# Tuning a nanobody against holo-[acyl-carrier-protein] synthase

The target, holo-[acyl-carrier-protein] synthase from a candidate division Zixibacteria bacterium: MYGWERHLIRSIGLDIVEISRIRQDISQFGDRFVRRILGEKERSIYDRHQNKETFLAGRFAAKEAVIKGLNPFLQERPSLNVIQIINDSSGAPKLTLPPDIQQRLGSAVCLLSLTHERNYAAAVAIFAEEK

The starting nanobody (VHH): EVQLVESGGGLVQAGGSLRLSCAASGFTLGDNDDYWYRQAPGKEREWVAAIESDGSIYYADSVKGRFTISRDNSKNTVYLQMNSLKPEDTAVYYCNVAVAGPNVVYRNYWGQGTQVTVSS

A model of the two together, with the target as the first chain:
């Protein structure tokens, strides 16, 4: 028997970023720029990545989208580096949020989609309630 | 079916100790980040402690040095050892796990809570 569950969308966040802008910021600010975007656990992945600019642009877009989607739940905008996206042992991405943000979400779930092409990275984050 | 079941709450005098347990079924606690939260009457739920999948441990300032979080992967259970309890620790304590699932990058699971009451 097939069951259908209805999700109630609470918010949507969208972001797009030019990869060339990320390249320029890495060149100008170096490690300081990277540390503003990435948490400690993400840094080892970044350091090993062959296309660092594309990776960082993807993370920037994804985290900006998540933060925009979090806005109805929060009073203050969080820093990018406290929101982490880490792959689990199966390779699937998992979003890790600070505990004070986590408790404000209750039972909400997040869906995230990220894409890039030569010049841009884009992401959409959807926060929804499962019913 | 995913379930979190807290236990170990009760009434205790100030200065006493309690050990809370959270047993999980339907997923593996050790692969995920596990949390304890509490909610006193009339207040917002607040974070207490975390043990992450990599074993990193964090505490709220109000409980540092008094509470200890731990995890027993063989029993799929996370614990909160609460020592030197104060009346201010009176609350319902909740177990929480944040996981990734099919088609989602983030999902919370919450237990029903266990009452801790600290009398003066």
């Amino acid at each position: 028997m097939y069951g259908w569950e209805r999700h109630l969308i609470r918010s949507i966040g969208l972001d797009i970023v030019e990869i060339s802008r990320i390249r320029q910021d890495i060149s100008q600010f170096g490690d300081r720029f990277v540390r503003r975007i990435l948490g400690e656990k993400e840094r080892s992945i970044y350091d090993r990545h062959q296309n660092k600019e594309t990776f960082l642009a993807g993370r920037f877009a994804a985290k900006e989208a998540v933060i925009k989607g979090l806005n109805p739940f929060l009073q203050e905008r969080p820093s990018l580096n406290v929101i982490q996206i880490i792959n689990d042992s199966s390779g699937a991405p998992k979003l890790t949020l600070p505990p004070d943000i986590q408790q404000r979400l209750g039972s909400a779930v997040c869906l995230l989609s990220l894409t890039h092409e030569r010049n841009y990275a884009a992401a959409v984050a959807i926060f929804a309630e499962e019913k | 079916e995913v379930q979190l079941v807290e236990s170990g709450g009760g009434l205790v005098q100030a200065g006493g100790s309690l050990r809370l347990s959270c047993a999980a079924s339907g997923f593996t606690l050790g692969d995920n980040d596990d949390y304890w939260y509490r909610q006193a009457p009339g207040k917002e739920r607040e974070w207490v402690a975390a043990i992450e999948s990599d074993g990193s441990i964090y505490y709220a300032d109000s409980v540092k040095g008094r509470f200890t979080i731990s995890r027993d992967n063989s029993k799929n259970t996370v614990y909160l050892q609460m020592n030197s309890l104060k009346p201010e620790d009176t609350a319902v304590y909740y177990c929480n796990v944040a996981v990734a699932g099919p088609n989602v990058v983030y999902r919370n699971y919450w237990g029903q809570g266990t009452q801790v009451t600290v009398s003066s």

Numbering is sequential along each chain and follows no antibody scheme. All structures and binding outcomes here are computed, and none has been checked by experiment.

The site centres on two target strands, around L95 and C110, and the helix carrying P99 and Q102. The binder's third variable loop, CDR3, pairs its backbone with those strands through V105 and Y106. Binder Y35, Y37 and W47 rest against the helix, while binder acids form salt bridges with target K41 and K94.

Each variant makes one swap in the best design so far and is compared with it. Only improvements are carried forward.

## V to L at position 105

Swapping V to L at position 105 is predicted to weaken binding greatly. Binder V105 nestles among target P93, L95, C110 and L112, with backbone hydrogen bonds to L95 and C110. With leucine, the binder cannot be placed reliably. Leucine is also hydrophobic, so its extra carbon or different branching is the likely problem.

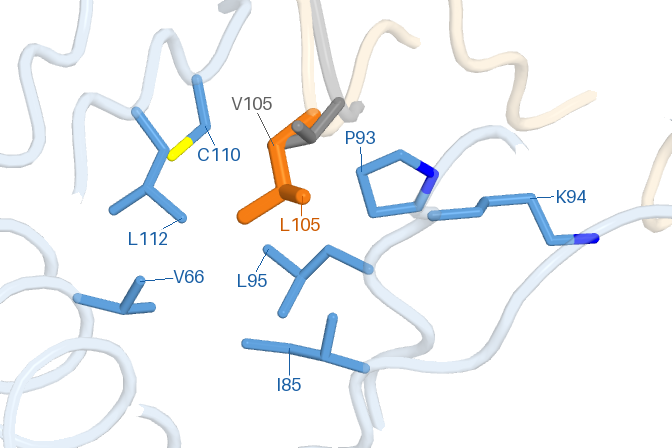
V to L at position 105, with the old side chain gray, the new one orange, and target residues including P93, L95, C110 and L112 blue. These views use one predicted model apiece and draw its polar contacts as dashes; only those that persist from model to model count as bonds in the text.

## A to E at position 100

With A to E at position 100, the design is predicted to bind much worse. This CDR3 alanine lies against target K94, which might seem a good partner for an acid. Yet the variant has no dependable docking, and the old contact alone does not explain why.

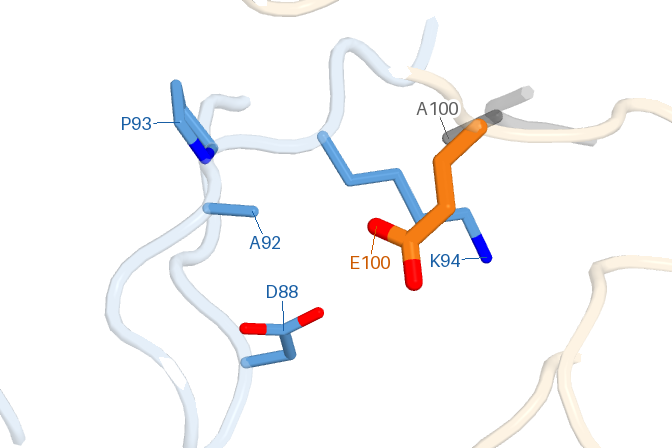
A to E at position 100, beside target D88, A92, P93 and K94.

## E to Y at position 52

The swap of E to Y at position 52, in CDR2, is predicted to strengthen binding and is carried forward. The glutamate's salt bridge with target K41 gives way to a ring lying against K41 and T96. Exposed salt bridges compete with water, so covering this surface may be worth more.

Binder D31, D33 and Y35 also gain hydrogen bonds to target S89, T96 and L97 respectively, while binder A98 and N108 lose theirs to target K94 and Q102.

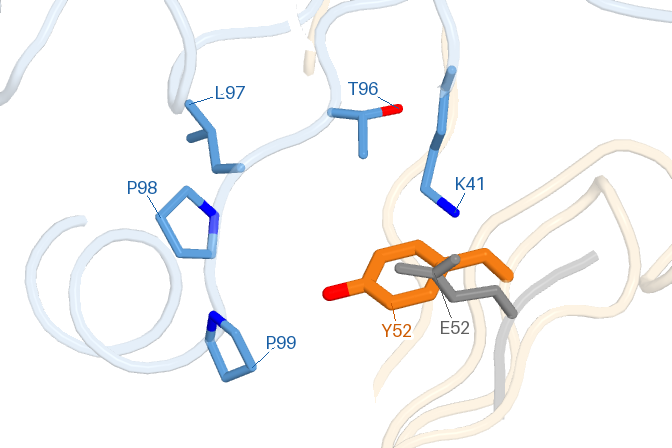
E to Y at position 52, near target K41, T96 and L97.

## Y to W at position 106

Changing Y to W at position 106 is predicted to weaken binding. Binder Y106 sits among target L95, L97, Q102, L105, V109 and C110. Tryptophan keeps these neighbours and the backbone bond to C110, reaches target A108 and hydrogen-bonds to Q102. The contacts do not explain the decline, but they show that touching more need not mean fitting better.

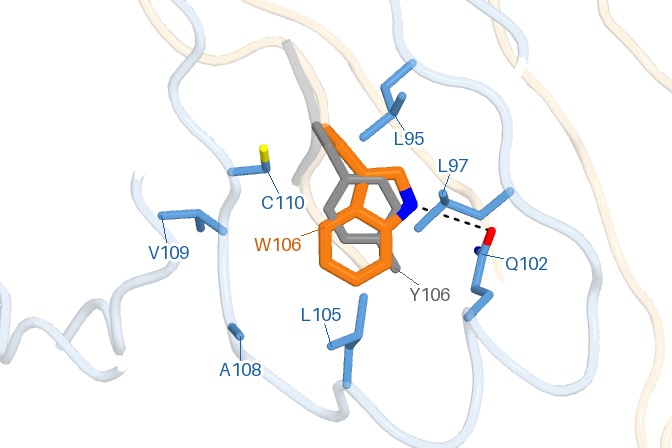
Y to W at position 106, among target L95, L97, Q102, L105 and A108.

## R to I at position 107

The variant with R to I at position 107 is predicted to bind worse. This CDR3 arginine lies along target V109 and forms a salt bridge with E130. Isoleucine, shorter and uncharged, makes no lasting contact, suggesting that reach and charge matter here. Binder Y35 also loses its bond to target L97, and binder Y52 its contact with target K41.

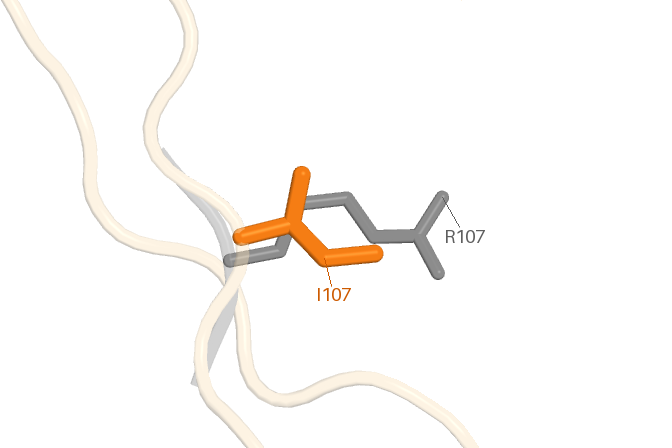
R to I at position 107, with the old binder laid onto the new pose and no target residue close enough to draw.

## V to F at position 105

Predicted binding weakens sharply with V to F at position 105. Valine's fit between target L95 and C110 gives way to an uncertain placement of the binder. A rigid ring probably needs more room than this pocket offers, and could push the paired backbones apart.

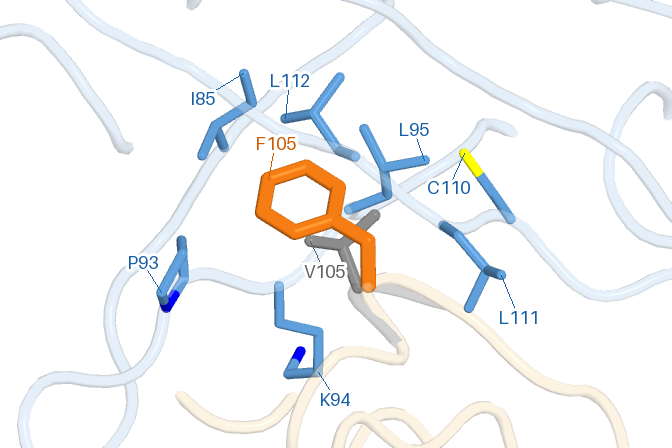
V to F at position 105, with target P93, L95, C110 and L112.

## A to Y at position 98

Swapping A to Y at position 98 is predicted to weaken binding severely. This CDR3 alanine only grazes target K94 and Q102, yet with tyrosine no convincing complex emerges. Light contact need not imply spare room, and the ring may crowd the target or its own loop.

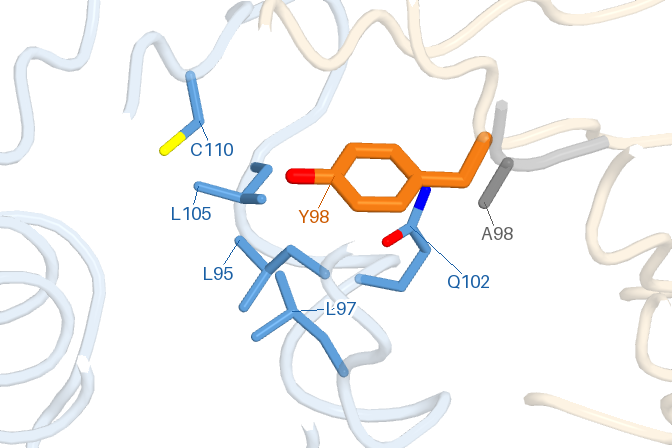
A to Y at position 98, near target L95, L97, Q102 and L105.

## Y to W at position 58

A design carrying Y to W at position 58 is predicted to bind far worse. The CDR2 tyrosine brushes target K41, and tryptophan only skims E40 and K41. Elsewhere, binder Y106 loses contact with target V109. These small changes leave so large a drop unexplained.

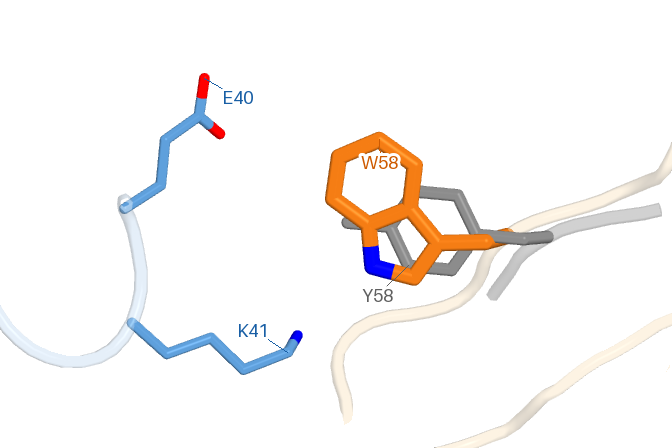
Y to W at position 58, beside target E40 and K41.

## N to P at position 103

Changing N to P at position 103 is predicted to strengthen binding, so P103 joins Y52 in the best design so far. The CDR3 asparagine hardly reaches target L111 and L112, whereas proline rests on L111 and accepts a backbone hydrogen bond from L112. Proline restricts backbone motion and may hold the loop in a suitable shape.

Binder P102 also meets target A92, and binder S53 bonds to target K94, although binder Y106 leaves target V109.

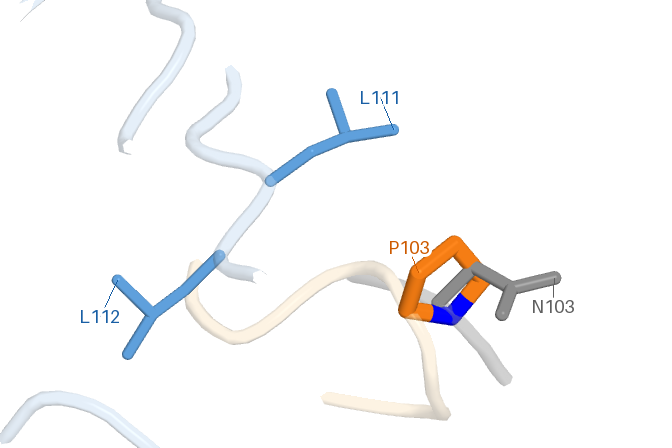
N to P at position 103, next to target L111 and L112.

## Y to E at position 35

With Y to E at position 35, binding is predicted to weaken greatly. This CDR1 tyrosine covers target P99 and Q102 and hydrogen-bonds to the L97 backbone. The glutamate variant cannot be docked with confidence, plausibly because it removes the ring and puts a charge against an uncharged patch.

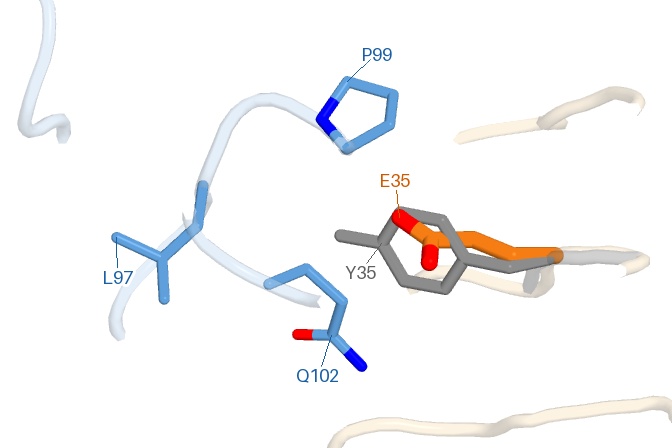
Y to E at position 35, with the variant laid onto the earlier design's pose near target L97, P99 and Q102.

## V to Y at position 105

The variant with V to Y at position 105 is predicted to bind much worse. Valine's seat among target P93, L95, C110 and L112 again has no reliable counterpart after the swap. Leucine, phenylalanine and tyrosine differ in chemistry but all exceed valine in size, which points to a tight pocket.

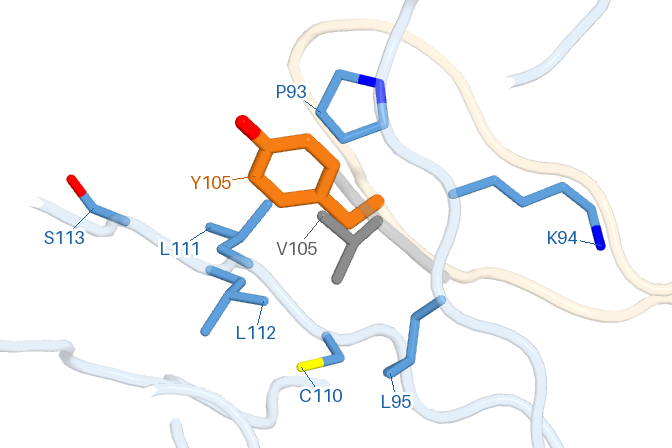
V to Y at position 105, among target P93, L95, C110 and L112.

## Y to S at position 35

Swapping Y to S at position 35 is predicted to weaken binding. Serine loses tyrosine's hold on target L97 and P99 and scarcely reaches Q102, so a hydroxyl seems insufficient without the ring that positions it. Binder Y52 also loses a bond to target L97, and binder Y106 its packing against target Q102, though binder N108 gains a bond to that glutamine's backbone.

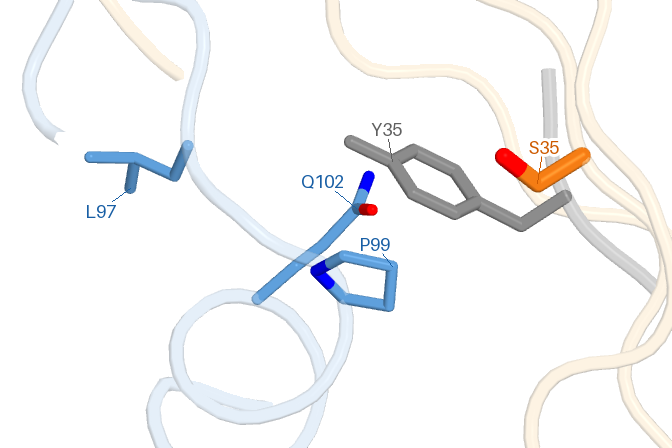
Y to S at position 35, beside target L97, P99 and Q102.

## A to K at position 98

Much weaker binding is predicted for A to K at position 98. The binder's alanine makes only glancing contact with target Q102, and lysine leaves the binding mode unresolved. As with tyrosine, size may be the obstacle, here perhaps with the added cost of burying a charge.

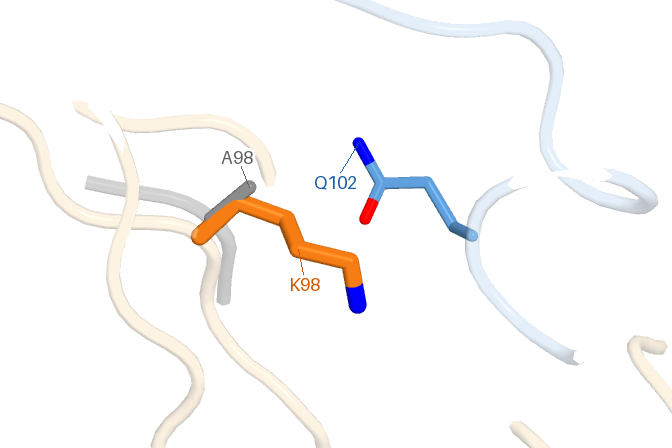
A to K at position 98, near target Q102.

## Y to E at position 106

With Y to E at position 106, the nanobody is predicted to bind far worse. The tyrosine fills a hollow lined by target L95, L97 and L105 and bonds to Q102. The variant docks differently, with its glutamate paired to target R77. That salt bridge belongs to another pose, and suggests that the leucine-lined hollow is a poor home for charge.

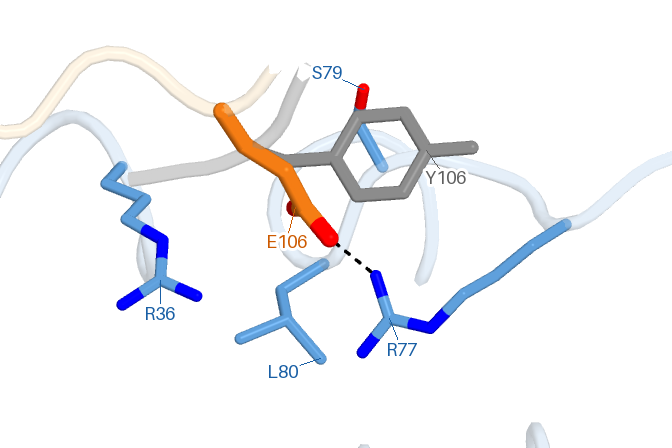
Y to E at position 106, with the old binder laid onto the new pose near target R36, R77, S79 and L80.

## A to N at position 100

The swap of A to N at position 100 is predicted to strengthen binding, and is kept alongside Y52 and P103. Asparagine retains alanine's contact with target K94 and adds hydrogen bonds to D88 and the P93 backbone. Its neutral amide can donate such bonds, whereas glutamate cannot and may be repelled by D88, which could explain their opposite outcomes.

Binder D31 also gains a bond to the target S89 backbone and settles against target D88, despite their like charges.

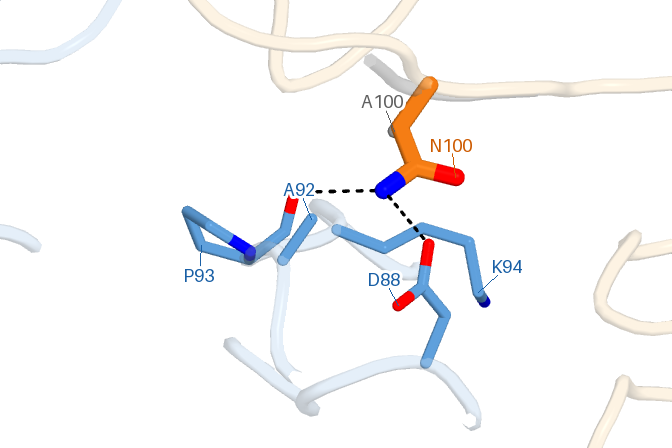
A to N at position 100, with target D88, A92, P93 and K94.

## N to H at position 96

Changing N to H at position 96, in CDR3, is predicted to weaken binding greatly. Both side chains hydrogen-bond to target Q102, and histidine also presses against it. Binder Y35 gains a bond to that glutamine and binder V104 meets target L111, but binder D31 loses its contacts with target D88 and the S89 backbone. The ring may shift the interface, though the size of the drop is unexplained.

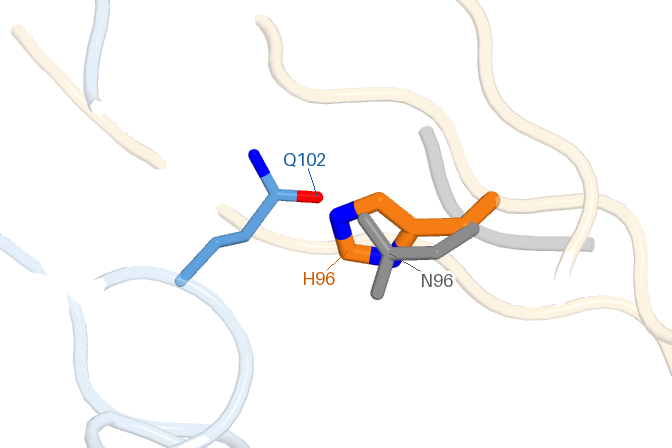
N to H at position 96, beside target Q102.

## A to N at position 98

Predicted binding is essentially unchanged by A to N at position 98, so alanine stays. Where alanine grazes target Q102, asparagine bonds through its backbone to target K94. Binder Y106 and N108 gain packing against target C110 and Q102 respectively, while binder D31 leaves target D88 and the S89 backbone. Gains and losses may cancel, and a compact amide seems to fit where tyrosine and lysine do not.

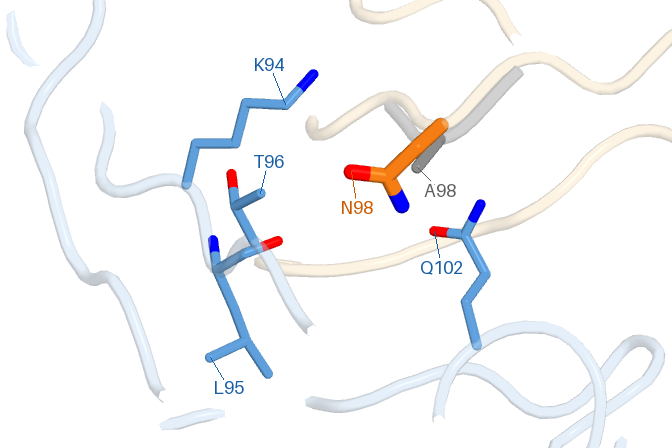
A to N at position 98, near target K94, L95, T96 and Q102.

## The final design

The best design overall: EVQLVESGGGLVQAGGSLRLSCAASGFTLGDNDDYWYRQAPGKEREWVAAIYSDGSIYYADSVKGRFTISRDNSKNTVYLQMNSLKPEDTAVYYCNVAVNGPPVVYRNYWGQGTQVTVSS

It carries E to Y at position 52, N to P at position 103 and A to N at position 100. It is predicted to bind far better than the start, with a confidently modelled interface.

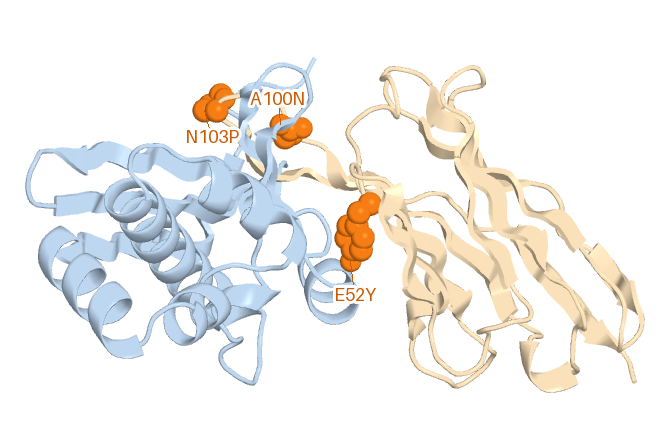
The whole final complex, with the target pale blue, the binder pale orange, and the changed side chains Y52, N100 and P103 as orange spheres.

## What this target wants from a binder

The predictions favor a CDR3 that pairs its backbone with target L95 and C110. Binder position 105 calls for a compact hydrophobic valine, and position 106 for a tyrosine among the target leucines. Beside them, the long, positive binder R107 reaches target E130, while binder Y35 supplies both a ring and a hydrogen bond near the target helix.

Around this core, the predictions favor an aromatic at binder position 52 against target K41 and T96, a neutral hydrogen-bond donor at position 100 facing target D88, and a proline at position 103, which in the final model rests on target W4 and L111.

They disfavor enlarging binder positions 58, 96, 105 and 106, placing long or bulky side chains at 98, shortening 35 or 107, and putting glutamate at 35, 100 or 106. The modelled gains come from preserving the closely fitted core and matching the chemistry at its edges.